Designing a minibinder against a trypanosome ubiquitin-conjugating enzyme

A tyrosine, sharing a helix with several arginines, a valine and a threonine, is the most distinctive residue of this site. The target is a putative ubiquitin-conjugating enzyme E2 from Trypanosoma, and the design is a 76-residue minibinder. All complexes here are models, and all binding outcomes are predicted from them rather than measured.

Target sequence: MLSRIKRQQEEAQAATRSGGESAINQPGQKESMAVLRLKNDLDNLDGICSKVVIPDPDNMLRMKVTVRPSRPSIWHGGFFDFLLEFREEYPYEGPRVRYVGPNRVWHPNIEGSEFAEKEGMEKASRKTEWSVCLSFQTDWKPTFSLRDVIIMIELLFQDPNPDDPLHGTSKQAAQMMKDDPVRFRTKARYWMSGHYID

Starting binder: NDLEKAEIVIDLLMDGDYKDNRDRFVKVKAEFFPNVSKEIFYKALEKIKDEVSPEEFEEFKKVLDEIIEQKEKLKQ

Predicted complex (target, then binder):
């Protein structure tokens, strides 16, 4: 809040001095609207258990969120990293959310194409794109905040939805969750620990 | 390693995961861990002895014994 007021004062001063020069290229230049909103959003995370890190302090449009599900989640005790990528249109557009590890995850709402596998699968993609199915991705509203995004990610582990999988592994996980819940829970627990059982 | 695999089975026991369908729980664990020895399972169980009641400890041991028995059947 205080930094927003200070910047507005600097913008007024720059407008009266420069005349035709871009304020973006001067010391104390205007931060983007998305960055301003994200700074406010970061101040409003009281009570959120997930850890938020900005991997590059010069790029606030990329954040890493580490979710550590609690009981009764089958994934309790696990660590799940999500990369949030915001555009300059935030908050009028929601962020892209990707699961980035550290381990593969067996989950009906998190889609992985493939990790690099040991043998016989050397041609497999070395980078797995883990898409996340979240309700806000189709029904985003500008009133949603970083807090809402984090809560929706946390809910993937408290209330997984086997009725709306993506494709690939998420579809297989959803089917197993419906057909063989004991096997599903065992596989989910082992995968999050790096043991990729079938 | 095999101890880590056994410890995950113990964690699922502590979560009560076997209570909804004990037969399926036993069969799944026997299928996934054919090479985890009885001694390793008991070693993992002993680590949580002080975290549970004696009654729960004995119940978990019974479920592990069933897994071990089912593993032996699958080897045949």
């Amino acid at each position: 809040m205080l930094s927003r007021i200070k910047r507005q004062q600097e913008e007024a001063q720059a407008a009266t001095r420069s005349g035709g020069e871009s304020a973006i290229n001067q010391p104390g230049q205007k931060e983007s609207m998305a960055v301003l909103r994200l700074k406010n959003d970061l101040d409003n995370l009281d009570g959120i258990c997930s850890k938020v890190v900005i991997p590059d302090p010069d790029n606030m449009l990329r954040m890493k969120v580490t979710v550590r599900p609690s009981r009764p989640s089958i994934w309790h005790g696990g660590f799940f990293d999500f990369l949030l990528e915001f555009r300059e249109e935030y908050p009028y557009e929601g962020p892209r959310v990707r699961y980035v590890g550290p381990n593969r995850v067996w989950h009906p709402n998190i889609e992985g194409s493939e990790f690099a596998e040991k043998e016989g699968m050397e041609k497999a993609s070395r980078k797995t794109e883990w898409s996340v199915c979240l309700s806000f991705q189709t029904d985003w509203k500008p009133t949603f905040s970083l807090r809402d995004v984090i809560i929706m990610i946390e809910l993937l582990f408290q209330d997984p939805n086997p009725d709306d999988p993506l494709h690939g592994t998420s579809k297989q996980a959803a089917q197993m969750m419906k057909d063989d819940p004991v096997r599903f829970r065992t596989k989910a627990r082992y995968w999050m620990s790096g043991h990729y059982i079938d | 390693n095999d101890l880590e695999k056994a410890e995950i089975v113990i964690d699922l026991l502590m979560d009560g995961d076997y209570k909804d369908n004990r037969d399926r729980f036993v069969k799944v664990k026997a299928e996934f861990f054919p090479n985890v020895s009885k001694e390793i399972f008991y070693k993992a169980l002993e680590k949580i002895k002080d975290e549970v009641s004696p009654e729960e400890f004995e119940e978990f041991k019974k479920v592990l014994d069933e897994i071990i028995e089912q593993k032996e059947k699958l080897k045949q």

At the start, the binder's first helix lays K5 and I8 against that tyrosine, target Y190, while D11, L12 and D15 meet target R189. Its second helix brings V28, K29 and F32 against target T186. Below, residues numbered 71 or higher are the target's, and the lower numbers are the binder's. Each step mutates the parent sequence, meaning the best design so far.

1. Swapped into the parent sequence, D17->E/K29->R severely impairs predicted binding. In the parent, loop residue D17 forms a salt bridge with target R185, and K29 hydrogen-bonds to T186. Both mutations keep the charge but enlarge the side chain, and the variant finds no reliable binding position. Neither can be blamed individually, and both are dropped.

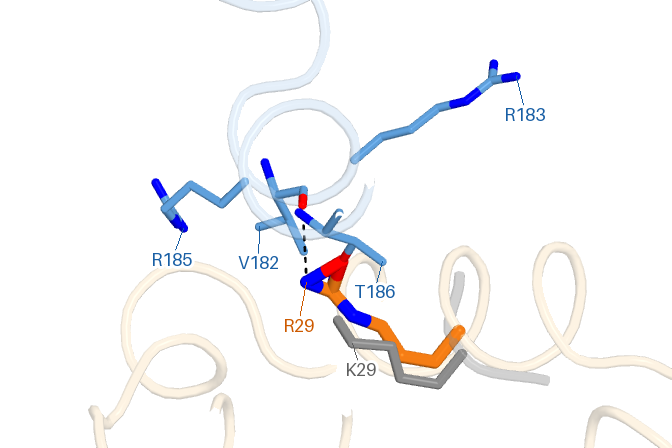
K29->R beside target V182, R183, R185 and T186, with the old side chain gray, the new one orange and the target's residues blue. Only one of the repeated predictions is pictured each time, with dashes for its possible hydrogen bonds; a bond that most other predictions lack is treated as absent in the text.

2. V28->M/F33->W is likely a major setback. V28 rests against target V182, R183 and T186, and F33, in a loop, lies against Y190. The larger replacements may crowd these spots, but the modelled complex is too uncertain to show it. The parent stays.

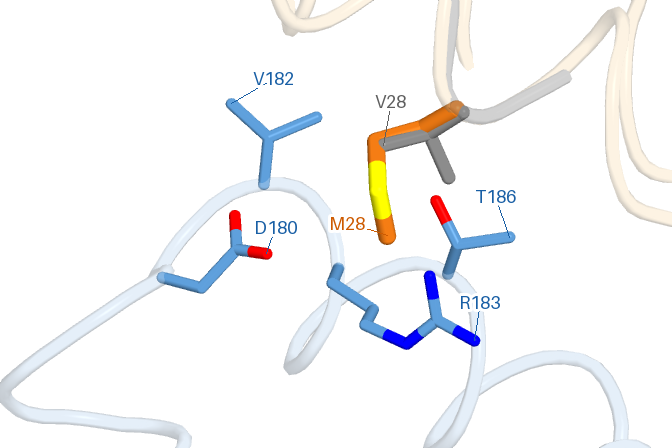
V28->M, overlaid on the parent's pose, near target D180, V182, R183 and T186.

3. What M14->I produces is much weaker predicted binding. M14, in the first helix, has no lasting contact with the target, and the variant cannot be placed with confidence. Beta-branched isoleucine generally suits helices less well than methionine, but the contacts offer no explanation. The mutation is set aside.

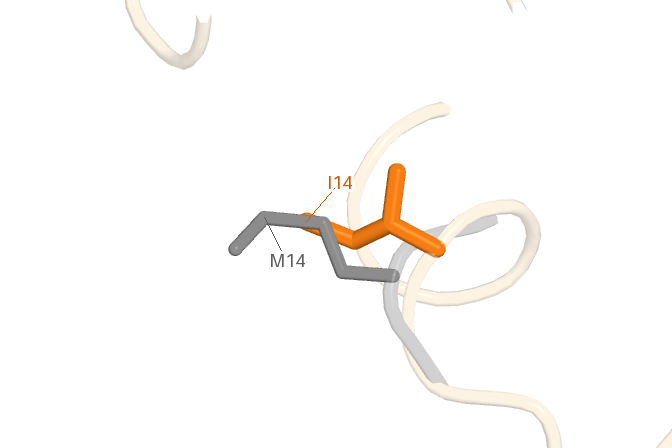
M14->I, overlaid on the parent's pose, with no target residue near enough to draw.

4. D15->N in the binder is expected to lower affinity sharply. D15, in the first helix, forms salt bridges with target R71 and R189 and hydrogen-bonds to H76. Asparagine has nearly the same shape but no charge, and no dependable complex emerges. This suggests that the negative charge matters in this basic corner, and D15 is retained.

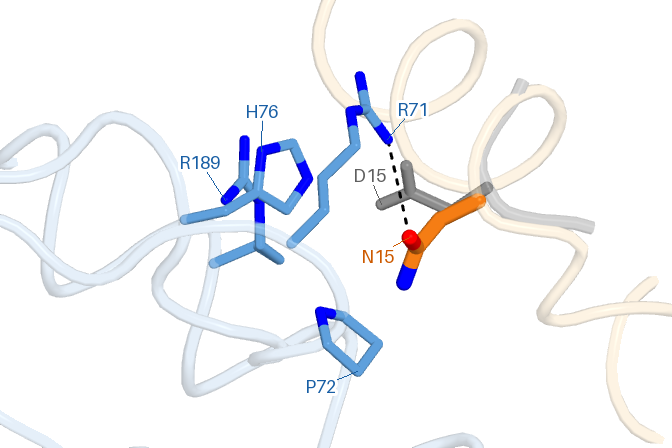
D15->N among target R71, P72, H76 and R189.

5. The predicted effect of K29->M on binding is negative. Methionine still leans on target T186 but gives up lysine's hydrogen bond to it. Elsewhere, L12 gains contact with T186, and V9 loses a backbone hydrogen bond to Y190. The threonine seems to prefer a polar partner at position 29, and the parent is unchanged.

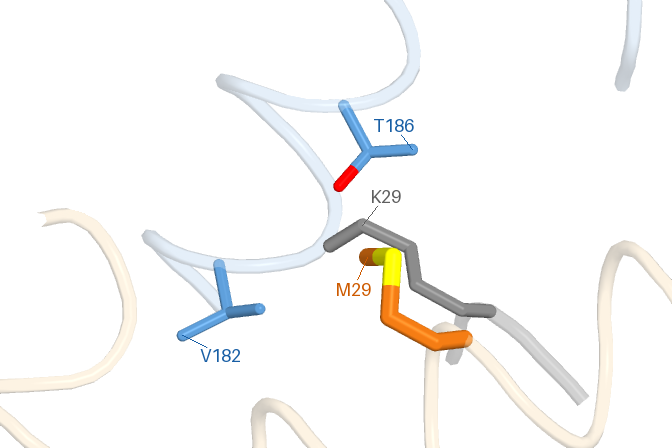
K29->M next to target V182 and T186.

6. Introduced into the parent sequence, V9->S/K29->Y greatly impairs modelled binding. In the parent, V9 has its backbone hydrogen bond to target Y190 and K29 bonds to T186; the variant has no trustworthy placement. Serine may weaken the first helix, or tyrosine may be too bulky beside T186. Both are discarded.

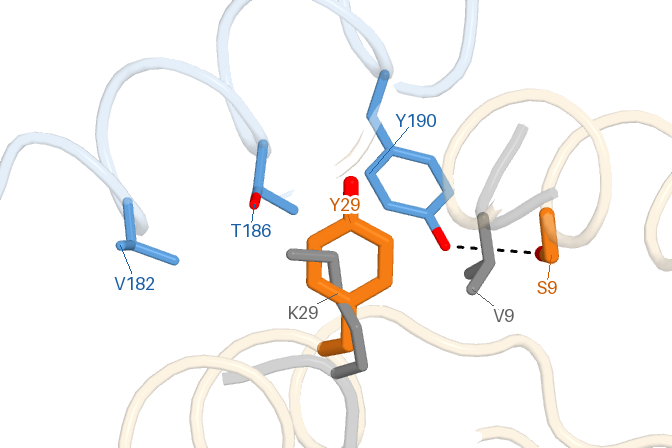
V9->S/K29->Y with target V182, T186 and Y190.

7. K5->L is likely an improvement. Leucine keeps the packing and backbone hydrogen bond to target Y190 and also reaches H195, while I8 gains contact with R189. A branched hydrocarbon plausibly covers these aromatic rings better than lysine, and it removes a positive charge near an arginine-rich surface. This variant becomes the parent sequence.

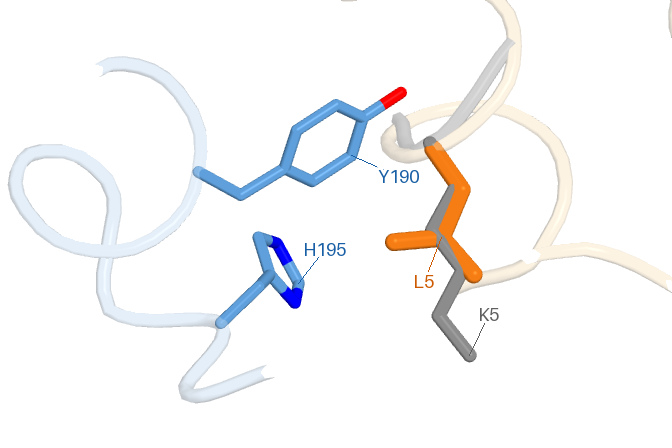
K5->L beside target Y190 and H195.

8. What K29->R/F33->Q produces is far weaker computed binding. Arginine preserves lysine's contacts with target T186. Glutamine at 33 still touches Y190 and adds a hydrogen bond to it, but lacks the phenylalanine's contact with I197. In the first helix, L5 and V9 lose their backbone bonds to Y190, and I8 leaves R189. Either mutation could be responsible, and neither is kept.

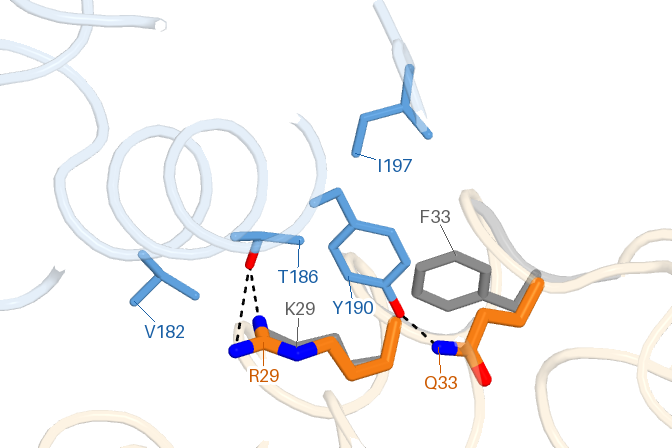
K29->R/F33->Q with target V182, T186, Y190 and I197.

9. K29->Q in the binder is expected to raise affinity for the target. Glutamine keeps the hydrogen bond to T186 without lysine's packing, and L12 now settles against that threonine. The gain comes even though L5 and V9 lose their backbone bonds to Y190 and F33 parts from that ring. A shorter, neutral side chain that still hydrogen-bonds appears to suit this positive surface. Q29 joins L5 in the parent.

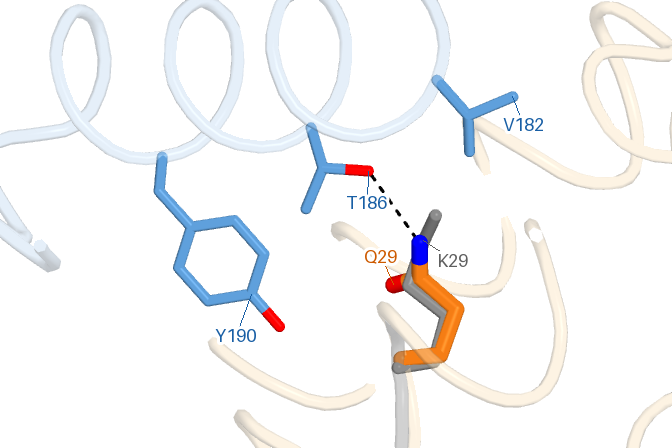
K29->Q near target V182, T186 and Y190.

10. The predicted effect of M14->I/D17->A on binding is positive. I14 just grazes target R71. A17 gives up the salt bridge to R185 and only brushes it and V182, while L12 gains contact with R185. Perhaps releasing the arginine lets it lie against the leucine. M14->I fares badly alone in step 3, but that is a different parent, so the credit cannot be divided. Both mutations are carried forward.

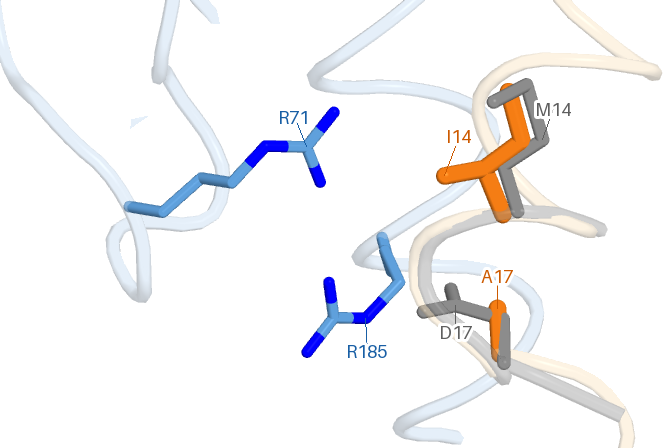
M14->I/D17->A with target R71 and R185.

11. Placed in the parent sequence, V28->N strongly impairs predicted binding. Valine fits against target V182, R183 and T186, whereas asparagine holds only R183. L5 also loses Y190, I8 loses R189 and F32 loses D198, although F33 regains Y190. A polar amide is probably a poor match for the nonpolar surfaces meeting here, and V28 stays.

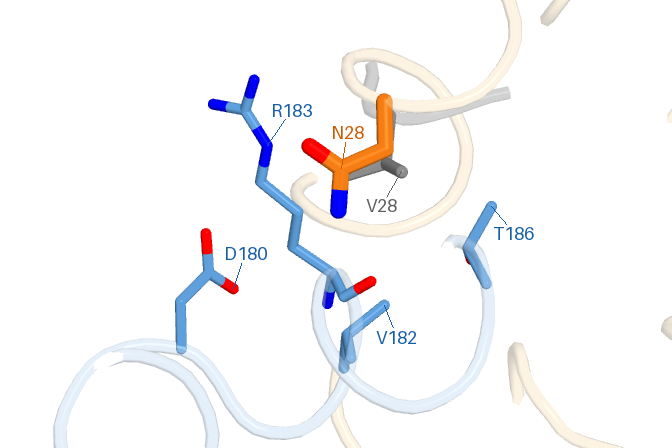
V28->N facing target D180, V182, R183 and T186.

12. L12->F is likely a large setback. Like leucine, phenylalanine contacts target R185, T186 and R189. R185 even gains a salt bridge with D20 and a backbone hydrogen bond with A17, but I8 comes away from R189. The rigid ring may disturb a close fit between helices, though the contacts hardly explain so large a loss. The parent keeps leucine.

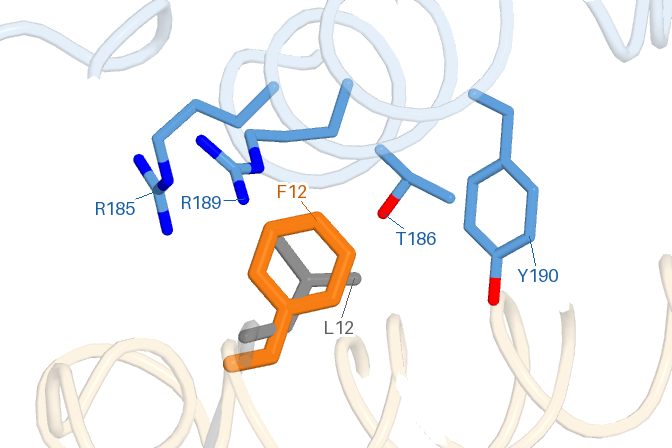
L12->F against target R185, T186, R189 and Y190.

13. What L12->Y/E31->W produces is much weaker predicted binding. The pair puts another ring where L12 meets the target helix and removes the acid in the second helix that pairs with R183. No convincing complex forms in the model. Crowding at 12 would agree with the previous step, but the missing charge could matter too. Neither is adopted.

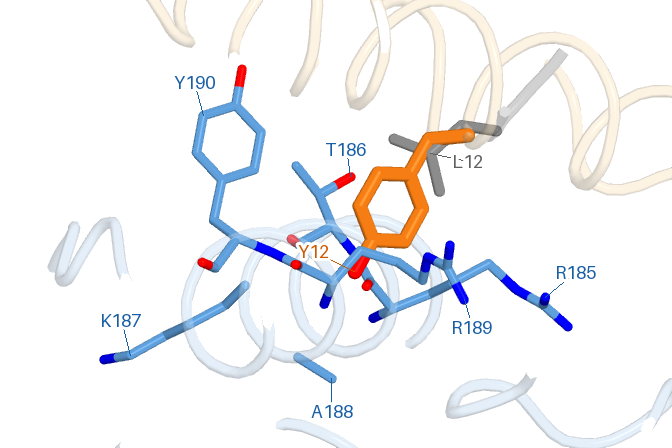
L12->Y, overlaid on the parent's pose, with target R185, T186, R189 and Y190.

14. I8->T in the binder is expected to lower affinity. Threonine touches target R189 and Y190 just as isoleucine does, so no lost partner accounts for the result. The smaller, more polar side chain presumably buries less nonpolar surface against the ring and the arginine's stem. I8 remains.

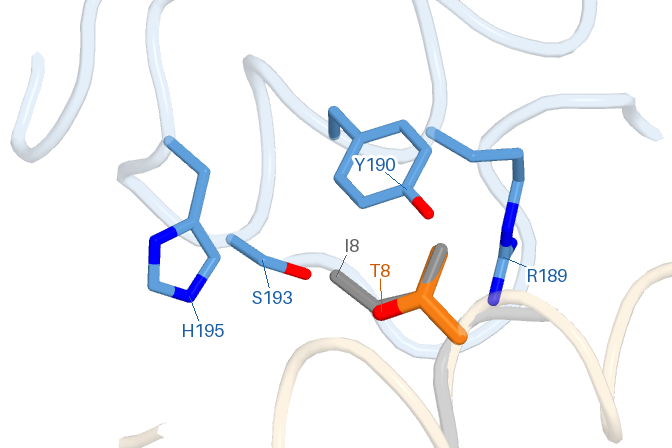
I8->T near target R189, Y190, S193 and H195.

15. The computed effect of D11->W/V28->Y on binding is strongly negative. Tryptophan lies against target H76 and R189 but forfeits aspartate's salt bridge to R189. Tyrosine hydrogen-bonds to D180 and keeps V182 and R183, yet loses T186. I8 gains S193 and H195, while L5 leaves Y190 and E31 loses its salt bridge to R183. The bulky pair seems to shift the interface, and it is rejected.

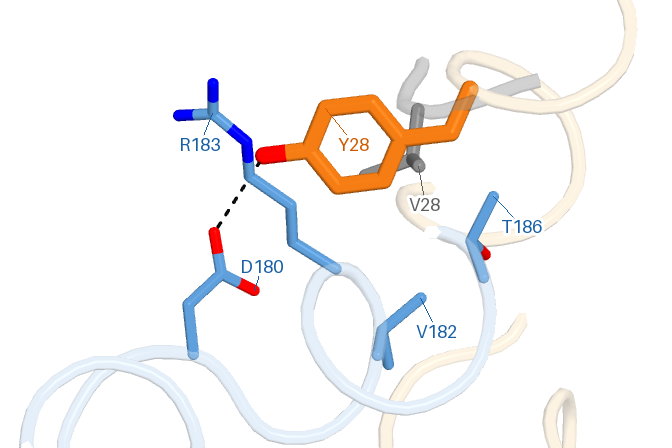
V28->Y with target D180, V182, R183 and T186.

16. Swapped into the parent sequence, L13->Y impairs predicted binding. Neither residue at this first-helix position makes steady contact with the target, but F32 loses its hold on T186. The effect may be indirect, through the packing of the binder's own helices. The parent stands.

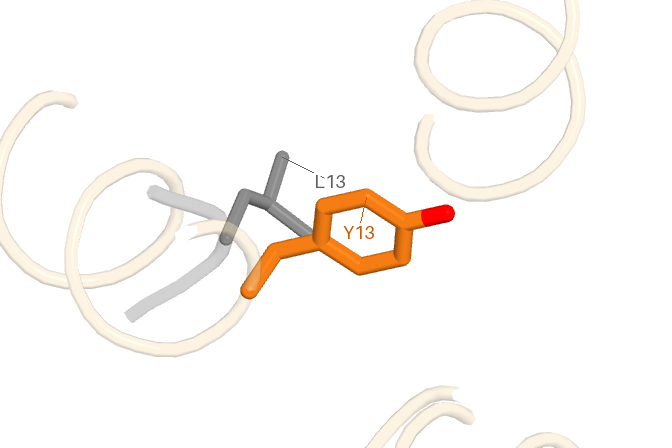
L13->Y, with no target residue within drawing distance.

17. Q29->L is likely a setback. Leucine rests against target T186 but cannot make glutamine's hydrogen bond. As with methionine in step 5, nonpolar contact seems a poor substitute for that bond, and Q29 is kept.

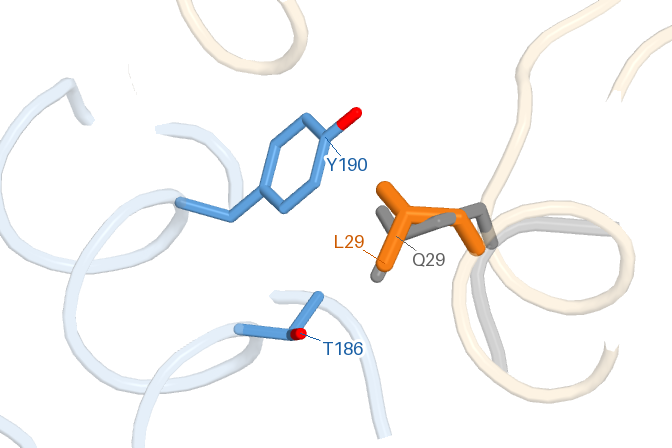
Q29->L beside target T186 and Y190.

The best design overall comes from step 10. It carries K5->L/M14->I/D17->A/K29->Q and is predicted to bind far better than the starting design, with a confidently modelled interface.

Final binder: NDLELAEIVIDLLIDGAYKDNRDRFVKVQAEFFPNVSKEIFYKALEKIKDEVSPEEFEEFKKVLDEIIEQKEKLKQ

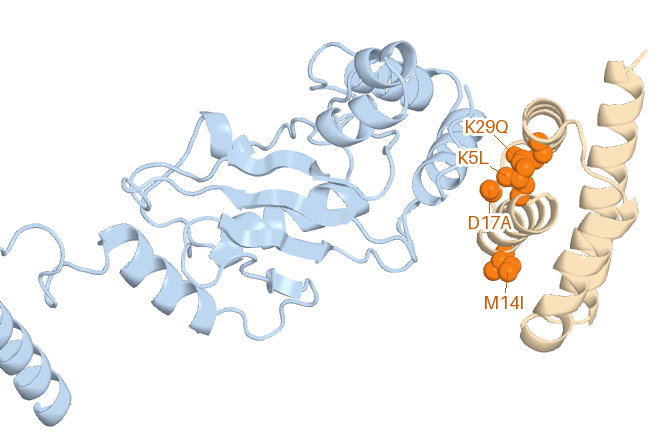
The whole final complex, with the target pale blue, the binder pale orange and the side chains that differ from the start as orange spheres.

For this target, the predictions favor medium-sized aliphatic side chains at the center of the interface: L5 on target Y190 and H195, I8 on R189 and Y190, L12 across R185, T186 and R189, and V28 against V182, R183 and T186. Binder F25 and F32 extend this surface, though neither is tested by mutation. At position 29, they favor a neutral hydrogen-bonding partner for T186, with glutamine the best of those tried.

Around that center, the favored design meets the target's arginines with acids: D15 with R71, D11 with R189 and E31 with R183. Only D15 is tested alone, and the acid at 17 is dispensable, at least alongside I14. Binder R24 pairs with target D180. The predictions argue against neutralizing D15, placing polar residues at 8 or 28, adding aromatic bulk at 12 or 13, and making position 29 purely hydrophobic.